# Nanobody replacements against an ArnR1-like protein

The target is an archaeal ArnR1-like winged helix-turn-helix domain-containing protein.

Target sequence: MVGRREKFQIIDDILNLLMEKGKVKITHILYGSNLSYDRLKVYIEELKENQFIEIVKEKDKTLYKITDKGLKLISETKKFKEMMDAFGI

Starting nanobody, numbered sequentially rather than by an antibody scheme: QVQLVESGGSLVQPGGSLRLSCAASGRTFSDYNMGWFRQAPGKEREFVAAIKRYSGSTNYADSAKGRFTLSRDNTKNTVYLQMNSLKPDDTAVYYCAASRGFLLSRSGDDYDYWGQGTQVTVSS

Here is the predicted structure of the unmutated complex.
């Protein structure tokens, strides 16, 4: 079980991946990672429940994309880190 | 699969500076976390610095903080390690490494691809 900081870092990475790639299948998110599908699915469901990502259906494919709320989370996280760096924290 | 080639290692005097480069070949460089490790003679390889894919967040070993700066340029498929205020203890072979993990890791075991290394020697 990952700690709270690691969980946030995984969530941030997934959101950034979706921002960079647009709409993707869950298998694309999983590719090359050291997470199992079952563990990744837990993060994906949590992100969807909190409206940071959404499902887009294209024909027979289930795709995931970042929402405006998710984009705001990335922006606020970046601002917070920049502020901490400015103060040497 | 990605191939990594380090360059920039040299002999420098204490207090000097060097910039190491790691050029990556292959697709999807932007999908990799990138790390620098070093190994001095008779010692185990140790973590120096790493930079997260996408976000660009960095993590530095205590010995590197304040002196080394890691950056990446995804348009050139290259990471840079700017090393300032070099000390004899920084003498080592420096290795570039790549990983697709969700977390930035300080453990070499989490990196799948490695360069051949570049020698940095800090001596009078």
């Amino acid at each position: 079980m990952v700690g709270r900081r690691e969980k946030f870092q995984i969530i941030d990475d997934i959101l950034n991946l979706l921002m960079e790639k647009g709409k993707v299948k869950i298998t694309h998110i999983l590719y090359g990672s050291n997470l199992s599908y079952d563990r990744l699915k837990v993060y994906i469901e949590e992100l969807k429940e909190n409206q940071f990502i959404e499902i887009v259906k294209e024909k027979d494919k289930t795709l995931y994309k970042i929402t405006d709320k998710g984009l705001k989370l990335i922006s606020e996280t970046k601002k917070f880190k920049e502020m901490m760096d400015a103060f040497g924290i | 699969q990605v191939q990594l080639v380090e360059s920039g290692g040299s002999l420098v005097q204490p207090g000097g500076s060097l910039r190491l480069s790691c050029a990556a070949s292959g697709r999807t460089f932007s999908d990799y976390n990138m790390g620098w490790f070093r190994q001095a003679p008779g010692k185990e390889r140790e973590f120096v610095a790493a930079i997260k894919r996408y976000s660009g967040s960095t993590n530095y070993a205590d010995s590197a903080k304040g002196r080394f700066t890691l950056s990446r340029d995804n348009t050139k498929n290259t990471v840079y390690l700017q090393m300032n205020s070099l000390k004899p203890d920084d003498t080592a072979v420096y290795y570039c490494a790549a990983s697709r993990g969700f977390l930035l890791s300080r453990s070499g075991d989490d990196y799948d691809y490695w360069g051949q290394g570049t020698q940095v020697t800090v001596s009078s």

All structures and binding effects here are computed by a model, not measured.

Mutant 1. Predicted binding after Asp31Thr is weaker, so the starting design stays. The binder's Asp31, in the CDR1 loop, forms a salt bridge with target Lys21. Threonine is polar but uncharged, and with it the model cannot place the binder reliably. Losing the charge pair is the likely cost.

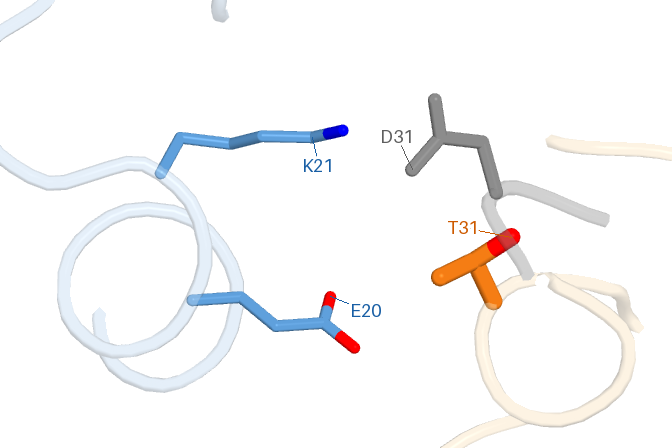
Asp31Thr beside target Glu20 and Lys21, with the old side chain in gray, the new one in orange and target residues in blue. Here and below, any dashes link polar atoms that lie close in one sampled model; the text goes by what most predictions agree on, which may be fewer bonds.

Mutant 2. Arg53Trp + Phe102Leu renders the binder far less sticky in the prediction. In CDR2, Arg53 pairs with target Asp13, while in CDR3, Phe102 rests against a largely hydrophobic patch of target Ile10, Asp13, Ile14, Ile29, Ser33 and Leu35. The mutant has no dependable bound structure. Tryptophan removes a charge and leucine offers less packing surface, so either or both could be responsible.

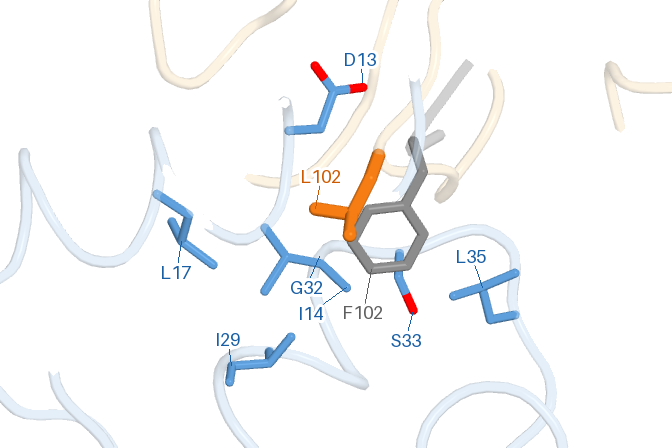
Phe102Leu among target Asp13, Ile14, Leu17, Ile29, Gly32, Ser33 and Leu35.

Mutant 3. With Ser55Thr on the binder, computed affinity increases, and this becomes the best design so far. Serine and threonine at this CDR2 position both just graze target Asp12 and Asn16, but the binder's neighboring Tyr54 gains packing against target Asp13. Threonine's branched side chain may steady the loop and settle that ring, which would make the benefit indirect.

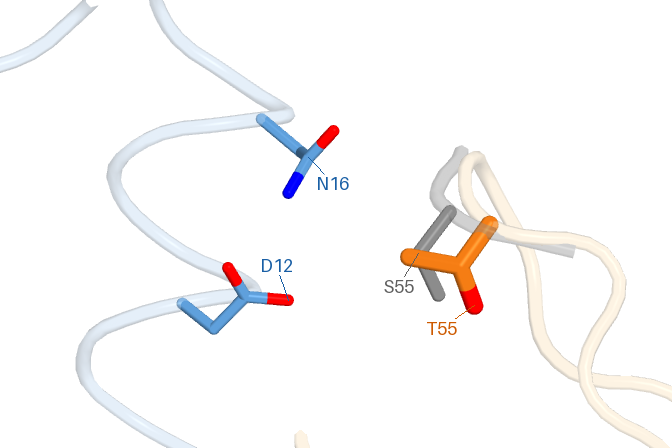
Ser55Thr near target Asp12 and Asn16.

Mutant 4. For Arg53Tyr, the prediction is sharply reduced binding. Tyrosine cannot reproduce the salt bridge from Arg53 to target Asp13, and no convincing complex emerges. Because this replacement comes alone, it speaks more clearly than mutant 2: the acidic residue on the target's helix appears to need a positive partner here, and an aromatic ring with a hydroxyl is a poor substitute.

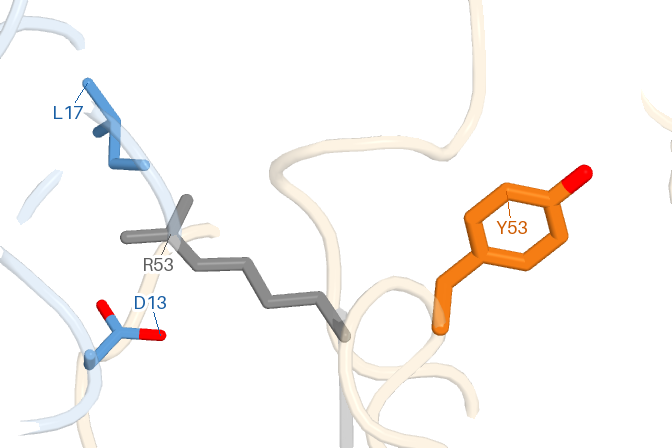
Arg53Tyr, overlaid on the earlier design's pose, with target Asp13 and Leu17.

Mutant 5. After Gly101Asn, the binder is expected to hold the target more tightly than the best design so far, and the replacement is kept. Glycine at this CDR3 position only brushes target Asp13, Gly32 and Asn34. Asparagine packs against target Asn34 and hydrogen-bonds to its backbone. Loops like the one carrying Asn34 often leave backbone groups free, which probably explains why a side-chain amide suits this spot.

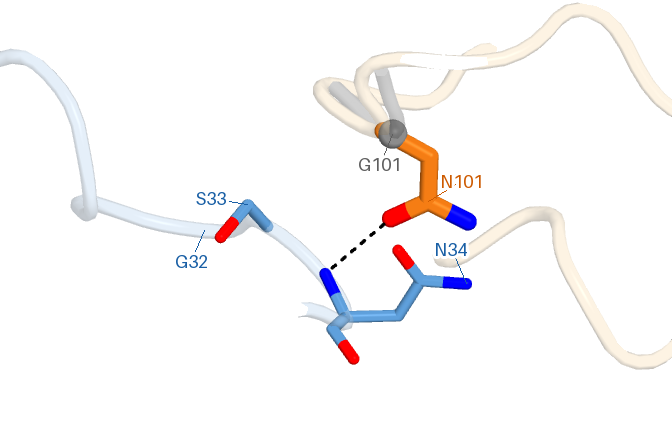
Gly101Asn alongside target Gly32, Ser33 and Asn34.

Mutant 6. The model suggests that Ser30Arg + Ser107Arg leaves affinity higher than before, and both replacements join Thr55 and Asn101 in the best design so far. In CDR1, Ser30 scarcely reaches target Glu20 and Lys21, whereas the longer, positive Arg30 forms a salt bridge with Glu20. Position 107, in CDR3, makes no lasting target contact before or after. The new bridge is the plausible explanation, but neither replacement is tested alone, so the credit cannot be assigned.

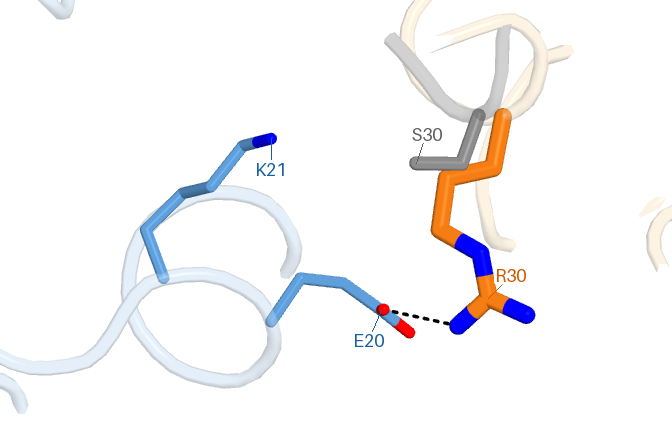
Ser30Arg with target Glu20 and Lys21.

Mutant 7. Modelled binding after Arg100Ser is much weaker. The binder's Arg100, in CDR3, lies against Tyr31 and Gly32 in a target loop. With serine, the binder's placement becomes uncertain. Arginine offers a long chain and a flat guanidinium group as well as a charge, and serine is probably too short to supply that packing.

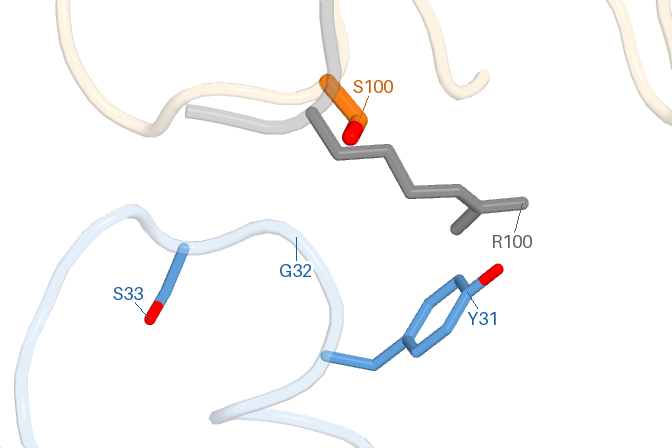
Arg100Ser beside target Tyr31, Gly32 and Ser33.

Mutant 8. Arg53Tyr + Arg100Lys makes the binder much less sticky, according to the model. The pair removes the Arg53 salt bridge to target Asp13 and alters the side chain resting on target Tyr31 and Gly32, leaving no trustworthy complex. Arg53Tyr is already very damaging alone in mutant 4, so this result cannot tell us whether lysine would serve at position 100.

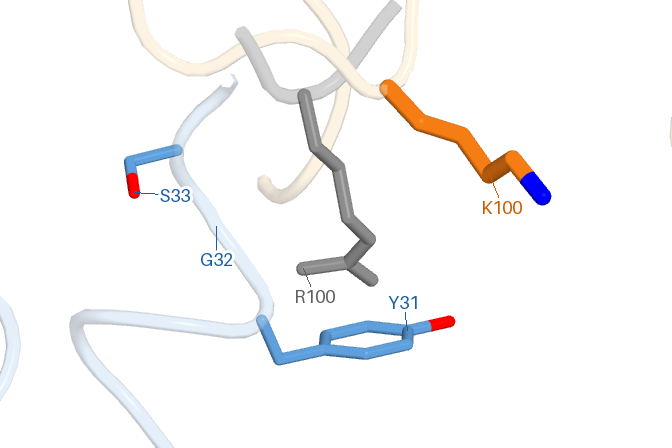
Arg100Lys near target Tyr31, Gly32 and Ser33.

Mutant 9. With Arg53Trp + Asn101Gly, predicted affinity falls far below that of the best design so far. The binder gives up the charge that pairs with target Asp13 and the amide that bonds to the backbone of target Asn34, and its position is unresolved. Both losses probably matter, given mutants 4 and 5, although their shares cannot be separated here.

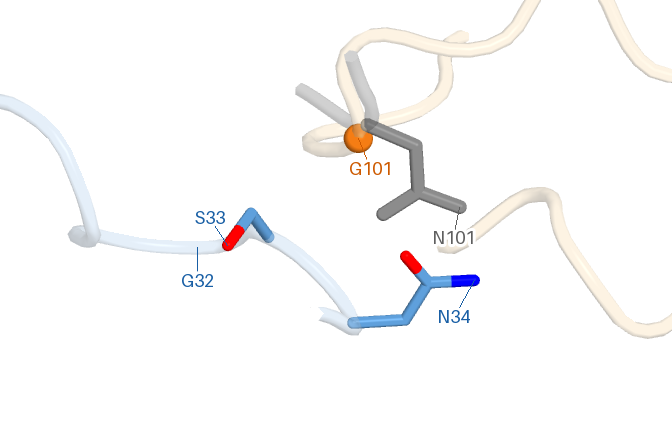
Asn101Gly, superposed on the earlier design's pose, with target Gly32, Ser33 and Asn34.

Mutant 10. The predicted call on Arg100Tyr is greatly reduced binding. Tyrosine keeps the packing against target Tyr31 and Gly32 and adds a hydrogen bond to the backbone of target His28. Meanwhile, the binder's Asn101 loses its bond to the backbone of target Asn34. That trade, or the missing charge, may contribute, though the contacts hardly explain so large a drop. Taken with serine's result, it suggests that bulk alone cannot stand in for arginine.

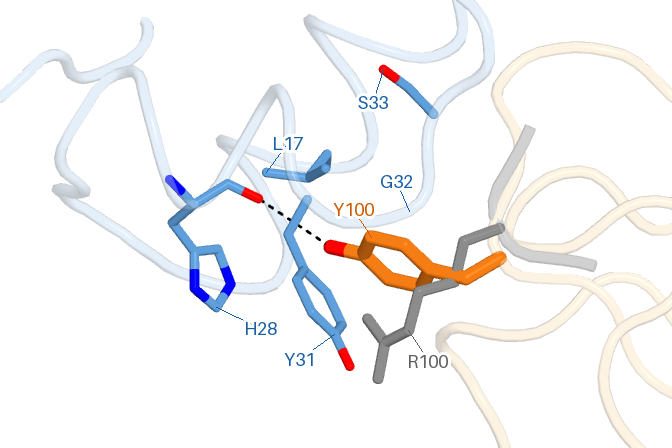
Arg100Tyr among target Leu17, His28, Tyr31, Gly32 and Ser33.

Mutant 11. After Leu103Tyr, the modelled binder holds on far more loosely than the best design so far. In CDR3, Leu103 nestles against Glu6, Gln9 and Ile10 on the target's helix. Tyrosine keeps Glu6 and Gln9 but leaves Ile10, instead packing against and hydrogen-bonding to target Asn34. The binder's Tyr54 also loses its packing with target Asp13. A new polar contact apparently does not repay the loss of leucine's hydrophobic fit and the disturbance elsewhere.

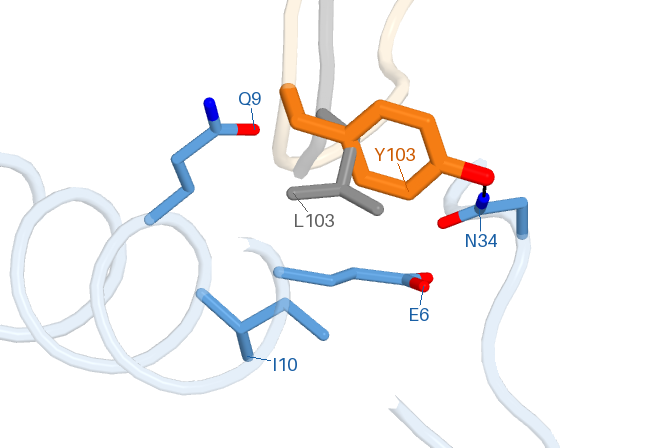
Leu103Tyr with target Glu6, Gln9, Ile10 and Asn34.

Mutant 12. The model suggests that Tyr54Arg leaves affinity much lower than before. The binder's Tyr54 lies along a helical stretch of the target, against Asp13, Asn16, Leu17 and Glu20. Arginine might seem suited to those acidic neighbors, yet it yields no reliable binding arrangement. This position seems to depend on a broad ring covering the helix more than on charge attraction.

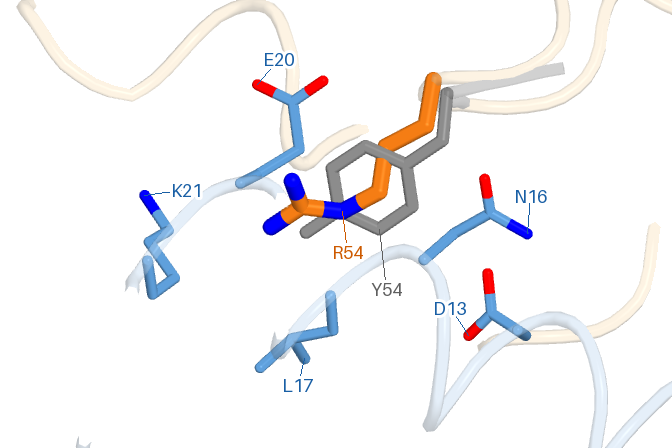
Tyr54Arg, overlaid on the earlier design's pose, with target Asp13, Asn16, Leu17, Glu20 and Lys21.

Mutant 13. Computed binding after Thr55Phe is far weaker. The binder's Thr55 has only glancing contact with target Asp12 and Asn16, and with phenylalanine the complex is poorly defined. Such light contacts do not account for the loss. Since serine is tolerated and threonine preferred, a large ring may crowd the interface or distort CDR2.

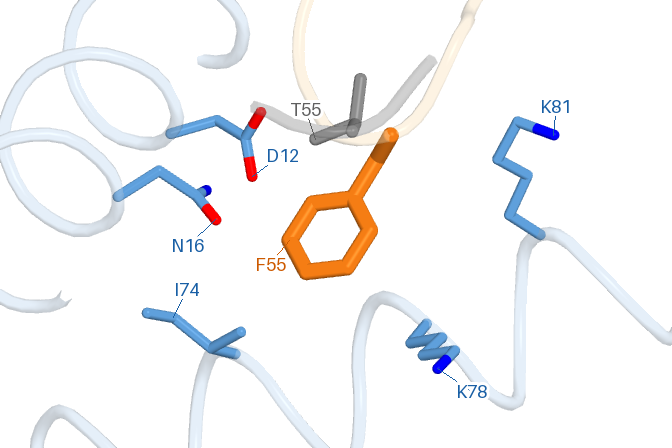
Thr55Phe with target Asp12, Asn16, Ile74, Lys78 and Lys81.

Mutant 14. Lys52His is predicted to render the binder far less sticky toward the target. Like its CDR2 neighbor Arg53, Lys52 forms a salt bridge with target Asp13. Histidine is shorter and mostly uncharged at neutral pH, and the model cannot settle on where the mutant sits. Arg53 alone is apparently not enough to secure this acidic site.

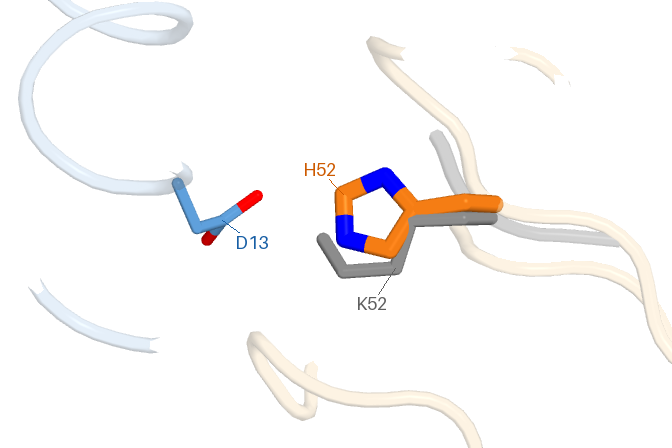
Lys52His, placed on the earlier design's pose, beside target Asp13.

Mutant 15. With Tyr54His on the binder, expected affinity decreases steeply relative to the best design so far. Tyrosine's packing across target Asp13, Asn16, Leu17 and Glu20 gives way to an uncertain structure. Histidine is aromatic, but smaller and more polar. Read with Tyr54Arg, this suggests that the size and hydrophobic face of the tyrosine ring both matter.

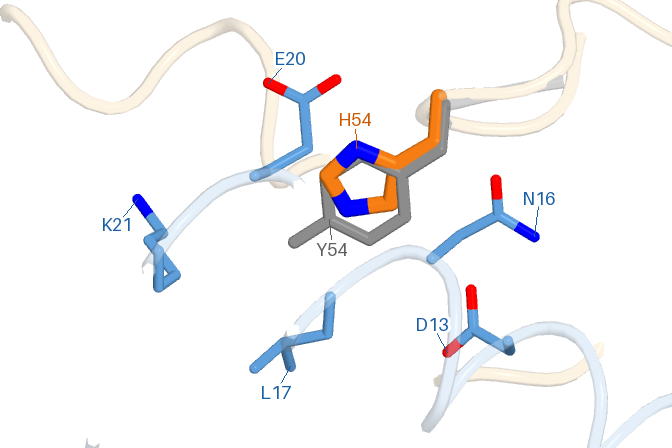
Tyr54His, superposed on the earlier design's pose, with target Asp13, Asn16, Leu17, Glu20 and Lys21.

Mutant 16. For Ser57Asn, the prediction is essentially unchanged binding, and serine is retained. Ser57, in CDR2, skims target Lys81, while asparagine packs against it. Light packing on a flexible lysine may simply be worth little, a reminder that an added contact need not improve a design.

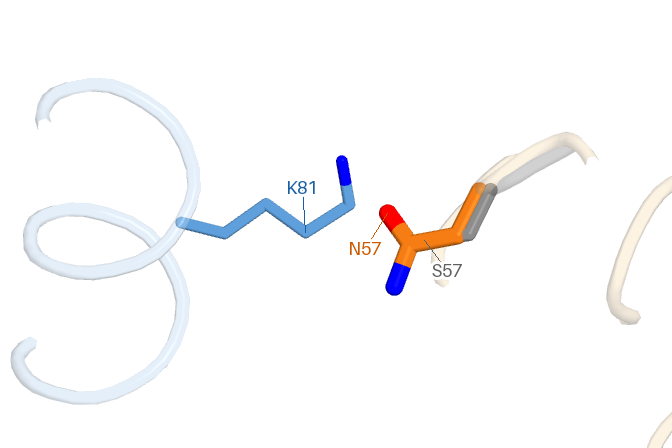
Ser57Asn next to target Lys81.

The best design overall carries Ser30Arg + Ser55Thr + Gly101Asn + Ser107Arg. Its predicted binding is far better than the starting design's, and the model has moderate confidence in its interface.

Final sequence: QVQLVESGGSLVQPGGSLRLSCAASGRTFRDYNMGWFRQAPGKEREFVAAIKRYTGSTNYADSAKGRFTLSRDNTKNTVYLQMNSLKPDDTAVYYCAASRNFLLSRRGDDYDYWGQGTQVTVSS

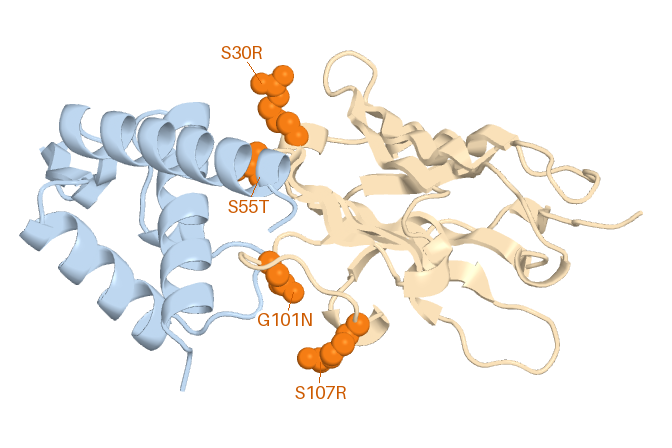
The whole final complex, with the target in pale blue, the binder in pale orange and side chains that differ from the start as orange spheres.

The predictions favor a binder that matches the charges along the target's helix: Lys52 and Arg53 against target Asp13, Asp31 against target Lys21, and probably Arg30 against target Glu20, although Arg30 is only tested together with Arg107. For packing, they favor the binder's Tyr54 across target Leu17 and its neighbors, a small threonine beside it at 55, and an aliphatic Leu103 against target Ile10. The binder's Phe102 covers the hydrophobic patch, though its importance is never isolated. At the target's loop, they favor Arg100 against target Tyr31 and Gly32, and Asn101 bonded to the backbone of target Asn34. The binder's framework Gln1 also hydrogen-bonds to target Tyr31, but is untested.

The predictions argue against neutralizing binder positions 31, 52 or 53, putting bulk at 55, or trading Tyr54 for a charged or smaller polar side chain. They also disfavor serine at 100 and tyrosine at 100 or 103, where a new hydrogen bond comes at the expense of existing contacts.